Student: A tryptophan stands out on one strand of this site, in a Uma2 family endonuclease from Spirosoma.

The target sequence is MGSSSLQAMLVSLIHGFLFTHIDRKQYLLATNKSGIHLDKGNNLSNDIAIFDKSSGLTLTDKYFNIPPKIAIEVDVRIEPEEFSGKESGYVYEKTERLLEFGVDTVIWITTQPKKIFVATRTSPWLTQNWDATVPVLDDVHLNLAALLTEEGIEF

The starting 65-residue minibinder is SEAQLELLELLKIIFGSEDEEIVDATVSSADTYFDGKPVVAPDGSKTVYFTDENGVENSATLKKK

Structure prediction before any mutation:
Amino acid sequence: MGSSSLQAMLVSLIHGFLFTHIDRKQYLLATNKSGIHLDKGNNLSNDIAIFDKSSGLTLTDKYFNIPPKIAIEVDVRIEPEEFSGKESGYVYEKTERLLEFGVDTVIWITTQPKKIFVATRTSPWLTQNWDATVPVLDDVHLNLAALLTEEGIEF
Amino acid sequence: SEAQLELLELLKIIFGSEDEEIVDATVSSADTYFDGKPVVAPDGSKTVYFTDENGVENSATLKKK
Repeated sequence: MGSSSLQAMLVSLIHGFLFTHIDRKQYLLATNKSGIHLDKGNNLSNDIAIFDKSSGLTLTDKYFNIPPKIAIEVDVRIEPEEFSGKESGYVYEKTERLLEFGVDTVIWITTQPKKIFVATRTSPWLTQNWDATVPVLDDVHLNLAALLTEEGIEF
Repeated sequence: SEAQLELLELLKIIFGSEDEEIVDATVSSADTYFDGKPVVAPDGSKTVYFTDENGVENSATLKKK
């Protein structure tokens, strides 16, 4: 299933913002539904992921086998191979699996409603509007509404 | 309010599945902090507890349609 034009544009803008603002000597930015291998038969993917290069990261023709430091999801598309099915919602289940694997921060951006959901293992999970200033990594913050305004995009 | 309805839709997205709906909710604010895992009842319904920025406790219950 393809992405909506809105979802695709958001992924592109957020990736571009992060690419220009994170310390790329220390961090690797991955996009395009990069795959993460948790264990045998257990894989997840993220729209945007930031890896710490110091964590023993190796780049191969296989899925990543370490957790990203930051995982970002833009809009919700249920991937059947990622979802166990019945007792928890897809977003909650995927978020818990990412955090259990070692991800520090999971950020979900929804378009209907326009919200941002931020989950960590160490603090209560927080919902915010698109105009909030969201800490992503170190001193890098994302303000999605400001980014869209800078690009001349109405939302 | 519209902000409350948007929060309920977000809670459904996070904690619900396509065949569930919110059947009971108390919501006082748009910005919320979730305090933990949903509490699942024997009938399969689940209740999410959350706290707004003023410390007011709220909940929403999801149940299969």

How do they meet?

Tutor: That tryptophan, target Trp125, pairs backbones with Phe34 in the binder's second strand, while the binder's first helix lies against target Pro113, Lys115, Phe117 and Tyr92. All structures and effects here are a model's predictions, plausible but untested. Each design is compared with the best so far, the parent sequence.

Student: What does p.Glu6Asp do in the binder's first helix?

Tutor: The predicted effect is neutral. The shorter acid still rests on target Pro113, although binder Tyr33 loses touch with target Pro124. The parent sequence stays.

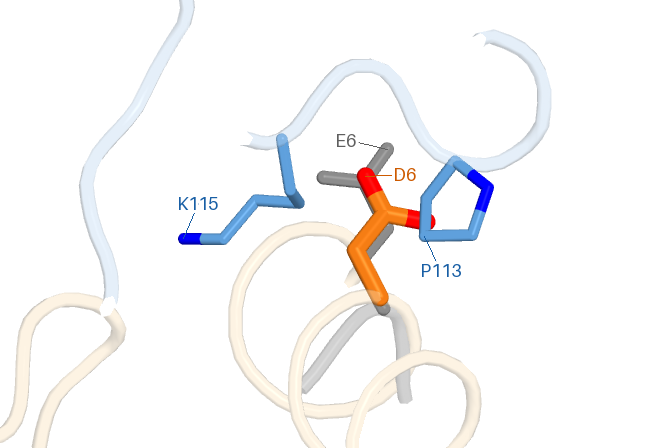
The p.Glu6Asp swap near target Pro113 and Lys115, with the old side chain gray, the new one orange and target residues blue. These views use one predicted model apiece and draw its polar contacts as dashes; the discussion ignores those that don't recur across predictions.

Student: And p.Ile14Val, further along that helix?

Tutor: The calculation has no preference, so isoleucine remains. Valine, a carbon smaller, preserves both the packing against target Val91 and Phe117 and the backbone hydrogen bond with Tyr92.

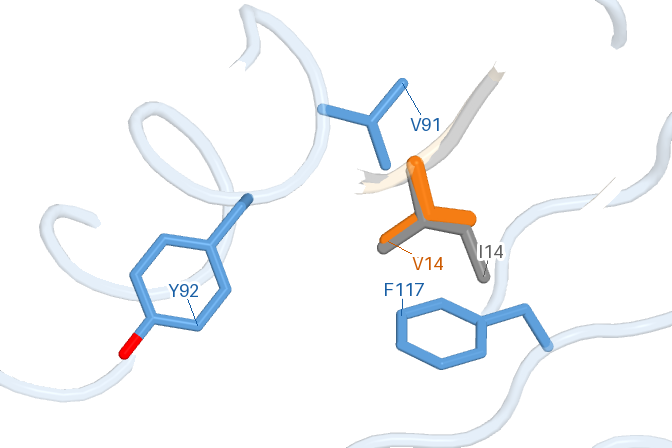
The p.Ile14Val swap with target Val91, Tyr92 and Phe117.

Student: What about p.Thr32Ala, in a loop?

Tutor: It is favored by the calculation and enters the parent sequence. The hydrogen bonds to target Thr127 use the binder's backbone, so they survive. Nearby, target Lys115 gains a salt bridge with binder Asp31 and a hydrogen bond with the backbone of Ala30. Perhaps the smaller side chain lets the loop settle closer.

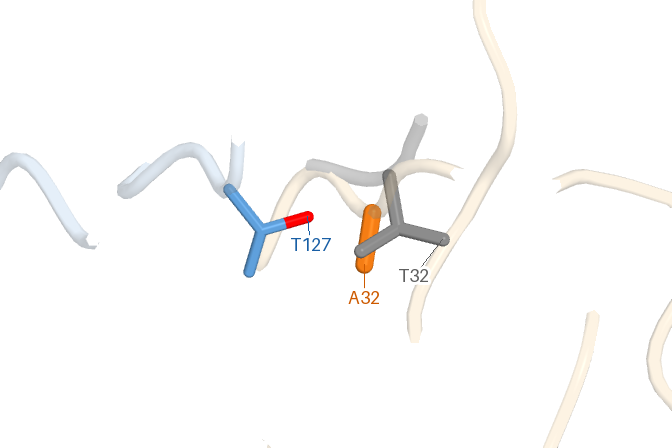
The p.Thr32Ala swap beside target Thr127.

Student: How does p.Leu10Asp fare in the helix?

Tutor: The predicted effect is strongly negative, and leucine stays. It lies against target Lys115 and Thr127, whereas with aspartate the model finds no reliable placement for the binder. Burying a charge there probably costs too much, even near a lysine.

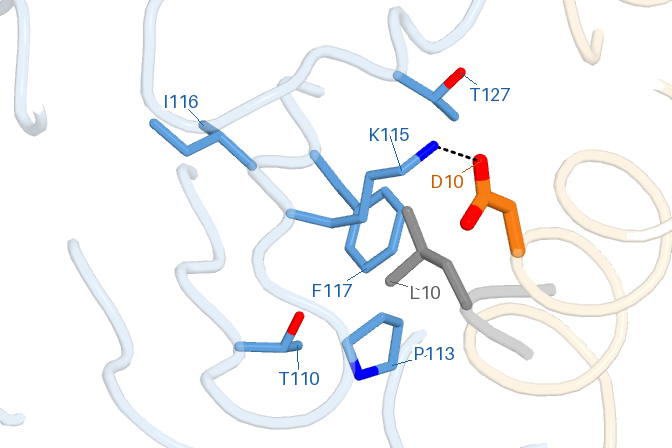
The p.Leu10Asp swap near target Lys115, Phe117 and Thr127.

Student: And p.Phe15Gly, at the helix's end?

Tutor: The calculation heavily disfavors it, so it is dropped. Glycine makes a backbone hydrogen bond with target Gly89 but gives up the ring that rests on target Tyr92. That aromatic contact is likely worth more, and glycine may also loosen the helix.

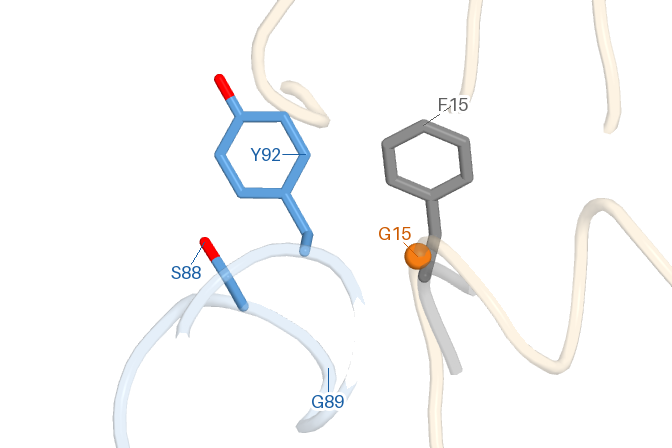
The p.Phe15Gly swap with target Ser88, Gly89 and Tyr92.

Student: What comes of p.Asp35Leu, in the second strand?

Tutor: The predicted effect is strongly positive, giving a new parent sequence. Aspartate only grazes target Pro124, and leucine has no consistent partner, so local contacts don't explain it. Elsewhere, binder Leu10 reaches target Thr110, and binder Asp31 hydrogen-bonds to target Thr127 and the Gln128 backbone. Leucine may simply suit a strand better.

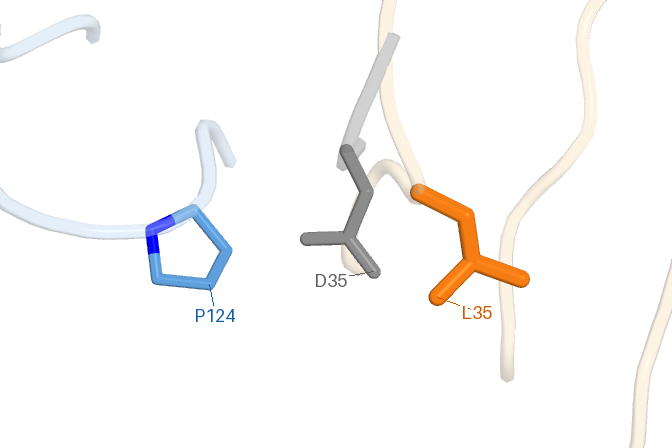
The p.Asp35Leu swap near target Pro124.

Student: Back in the helix, what about p.Glu6Ala?

Tutor: This design comes out level and is set aside. Even alanine touches target Pro113, suggesting that the contact needs neither length nor charge.

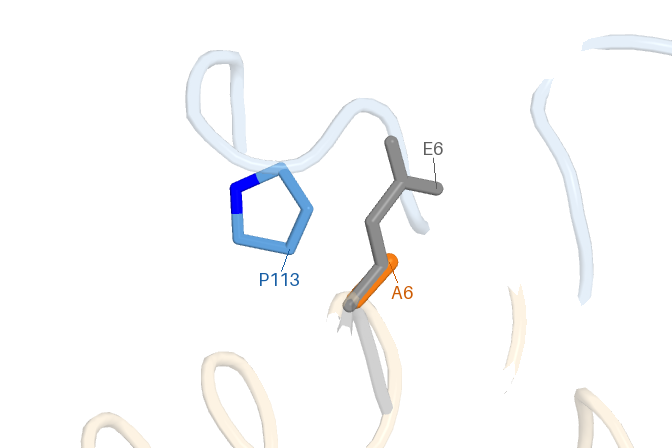
The p.Glu6Ala swap beside target Pro113.

Student: And p.Leu10Phe?

Tutor: The predicted effect is negligible, so leucine is kept. The ring retains leucine's partners and adds target Pro113, Ile116 and Phe117, but binder Asp31 loses its bond to target Gln128. The gains and losses may cancel.

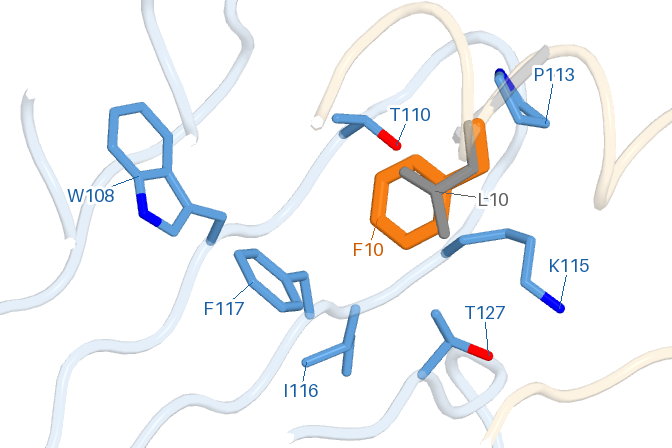
The p.Leu10Phe swap among target Thr110, Pro113, Lys115, Ile116, Phe117 and Thr127.

Student: What does p.Ser17Gln do in the loop after the helix?

Tutor: It is neither favored nor disfavored, and serine stays. Serine just brushes target Glu79 and Gly89, while glutamine hydrogen-bonds to the backbone of target Lys86. An exposed bond like this may merely replace one with water.

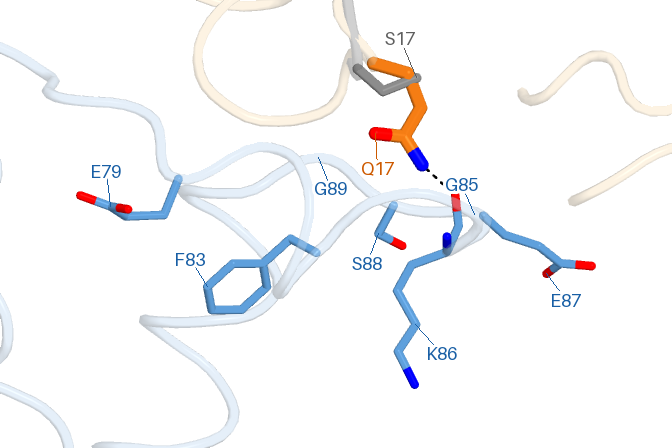
The p.Ser17Gln swap near target Glu79, Lys86 and Gly89.

Student: How about p.Ile14Phe?

Tutor: This swap is strongly disfavored by the calculation and discarded. The ring keeps isoleucine's contacts and reaches target Trp108, but binder Ile13 leaves target Thr110, and binder Asp31 leaves target Thr127. Since valine is tolerated, the ring is probably too bulky and displaces its neighbors.

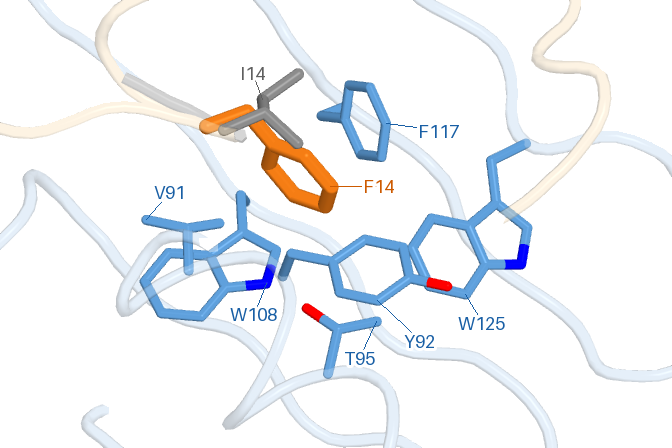
The p.Ile14Phe swap among target Val91, Tyr92, Trp108 and Phe117.

Student: And p.Leu10Val?

Tutor: The predicted effect is negative, so the parent sequence holds. Valine touches target Pro113 and Lys115 but no longer Thr110 or Thr127. Taken with the other variants, this suggests that the position needs a nonpolar side chain with at least leucine's reach.

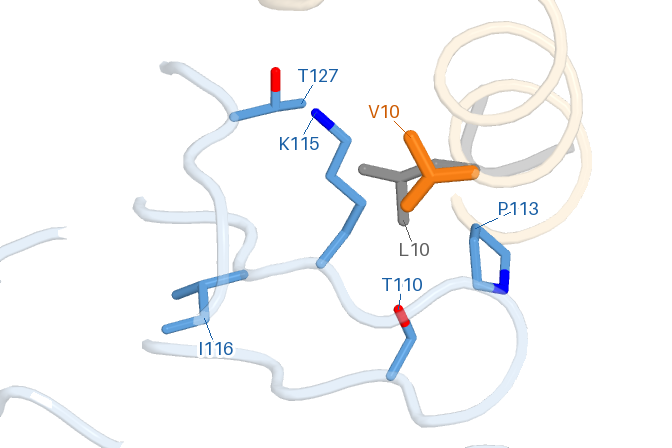
The p.Leu10Val swap near target Thr110, Pro113, Lys115 and Thr127.

Student: What happens with p.Ala30Ile, in the loop before the second strand?

Tutor: The calculation disfavors it by a wide margin, and alanine remains. Target Lys115 loses both its hydrogen bond to this backbone and its salt bridge with binder Asp31. The strand pairing also slips, with binder Tyr33 meeting target Thr127 and binder Leu35 meeting target Trp125. A bulky, branched residue may distort the loop.

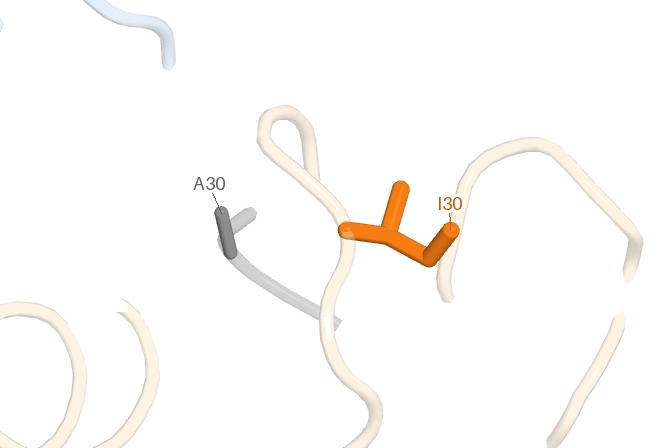
The p.Ala30Ile swap, with no target residue near enough to draw.

Student: And p.Phe34Tyr, in the strand itself?

Tutor: The predicted effect is positive, and this design becomes the parent sequence. Phenylalanine lies against target Phe117, Trp125, Leu126 and Thr127, whereas tyrosine sits on Pro124 and Leu126. The strand shifts by a residue: binder Tyr33 pairs with target Thr127, binder Leu35 takes over at target Phe117 and Trp125, and binder Asp31 hydrogen-bonds to target Asn129. Tyrosine's hydroxyl may prefer the more open position. A similar shift accompanies p.Ala30Ile, so shifting alone is no guarantee.

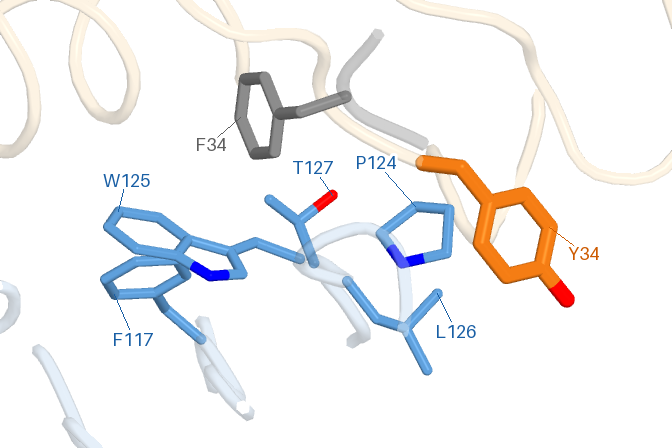
The p.Phe34Tyr swap with target Phe117, Pro124, Trp125, Leu126 and Thr127.

Student: What about p.Leu7Gln, in the helix?

Tutor: It has a large negative predicted effect and is left behind. Leucine hardly meets target Thr127, while glutamine hydrogen-bonds to it. However, binder Ala32 replaces Tyr33 as that threonine's backbone partner, and the bond to target Asn129 disappears. The polar side chain seems to upset the new strand alignment.

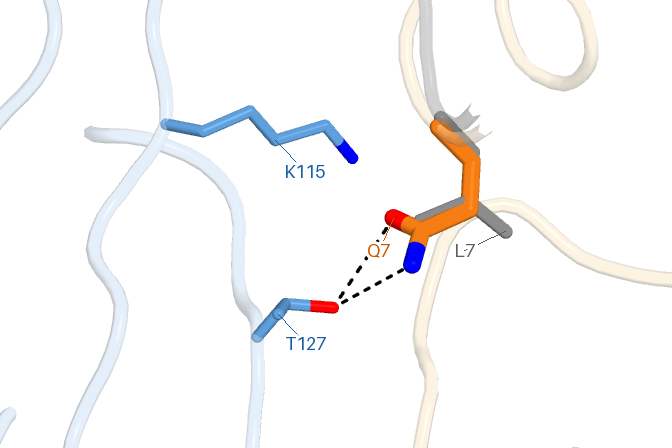
The p.Leu7Gln swap near target Lys115 and Thr127.

Student: And p.Lys37Pro, in the loop beyond the strand?

Tutor: The calculation is indifferent, so lysine stays. It only skims target Tyr92 in this parent sequence, and proline makes no lasting contact, so little appears to be lost.

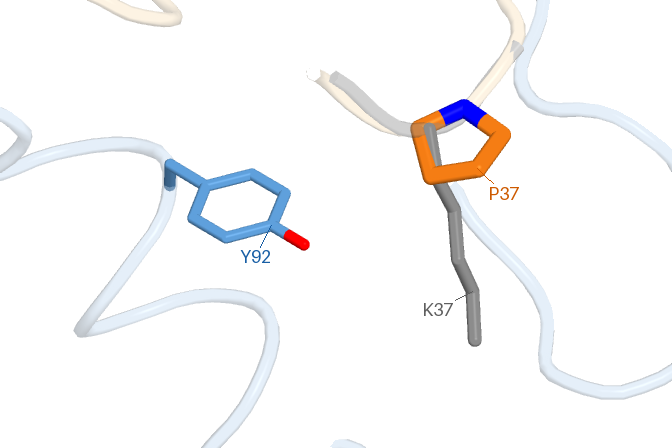
The p.Lys37Pro swap near target Tyr92.

Student: What does p.Leu5Lys do, early in the helix?

Tutor: The predicted effect is neutral, and the swap isn't kept. Neither residue engages the target consistently, which probably explains why a charge is tolerated.

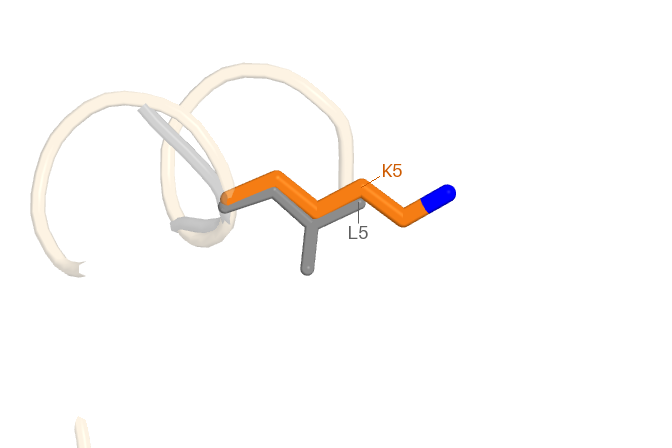
The p.Leu5Lys swap, with no target residue within drawing range.

Student: A turn along, how does p.Glu9Met fare?

Tutor: It is no more favored than glutamate, which stays. Both lean on target Pro113. New contacts elsewhere, including a backbone bond between binder Glu18 and target Glu79, bring no net predicted gain.

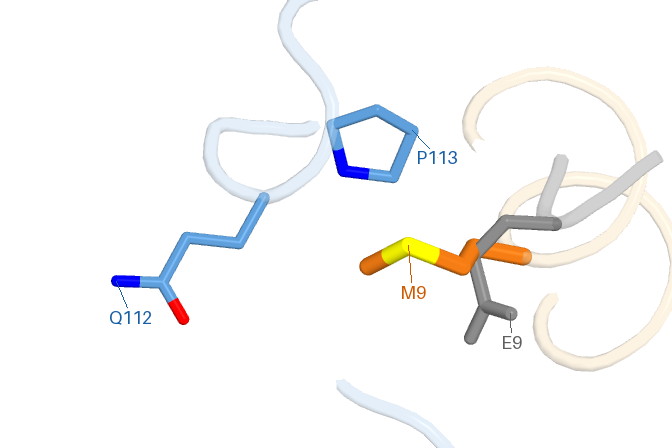
The p.Glu9Met swap beside target Gln112 and Pro113.

Student: And p.Gly16Asp, just past the helix?

Tutor: That one is disfavored by the calculation, so glycine is retained. Glycine lightly touches target Gly89 and Tyr90, and aspartate only Gly89, which explains little. The turn may need a backbone shape that glycine adopts more easily.

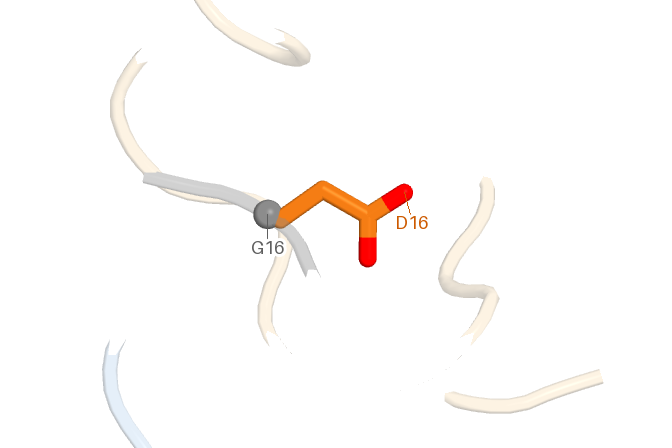
The p.Gly16Asp swap, with no target residue close enough to show.

Student: What about its neighbor, p.Ser17Asn?

Tutor: There is essentially no predicted effect, and serine remains. Serine has no regular partner here, while asparagine hydrogen-bonds to the backbones of target Lys86 and Glu87. As with glutamine, competition from water may erase the benefit.

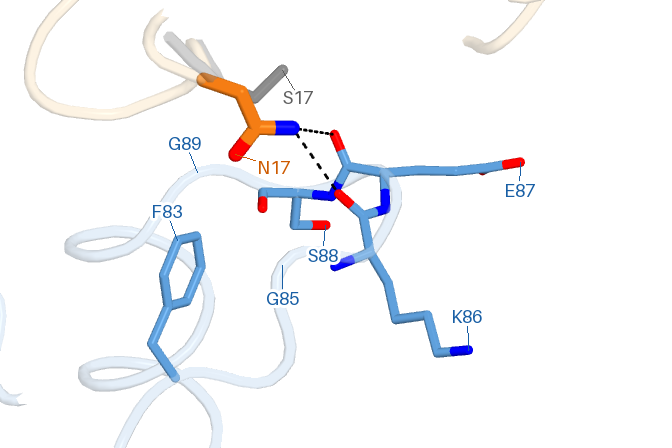
The p.Ser17Asn swap near target Lys86, Glu87 and Ser88.

Student: Which design is best overall?

Tutor: The one carrying p.Thr32Ala, p.Asp35Leu and p.Phe34Tyr. The calculation strongly favors it over the start and is confident of its interface.

Its sequence is SEAQLELLELLKIIFGSEDEEIVDATVSSADAYYLGKPVVAPDGSKTVYFTDENGVENSATLKKK

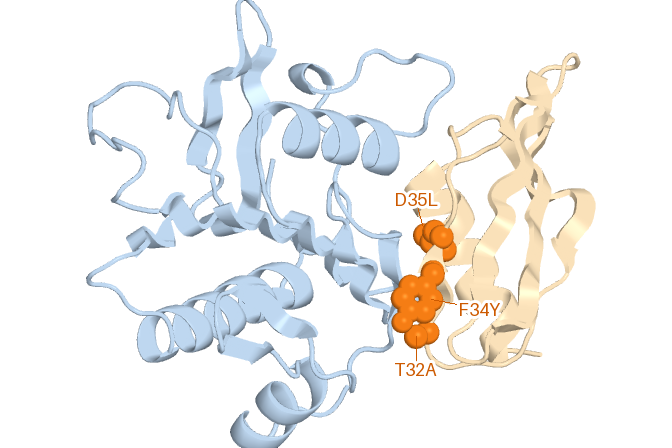
The final complex, with the target pale blue, the binder pale orange and the side chains that differ from the start as orange spheres.

Student: So what does this target want from a binder?

Tutor: The predictions favor a nonpolar helix face beside a paired strand. On the helix, position 10 suits leucine or phenylalanine against target Lys115 and Thr127. Position 14 suits isoleucine or valine against target Val91 and Phe117, and binder Phe15 supplies a ring for target Tyr92.

On the strand, the binder's Tyr33 and Leu35 pair backbones with target Thr127 and Trp125. Leu35 also covers target Phe117, and binder Tyr34 rests on target Pro124 and Leu126. The loops do best with small residues: glycine at 16 and alanine at 30 and 32.

Binder positions 5, 6, 9, 17 and 37 tolerate the swaps tried, without gain. The predictions argue against aspartate at 10 or 16, valine at 10, a ring at 14, glycine at 15, isoleucine at 30 and glutamine at 7.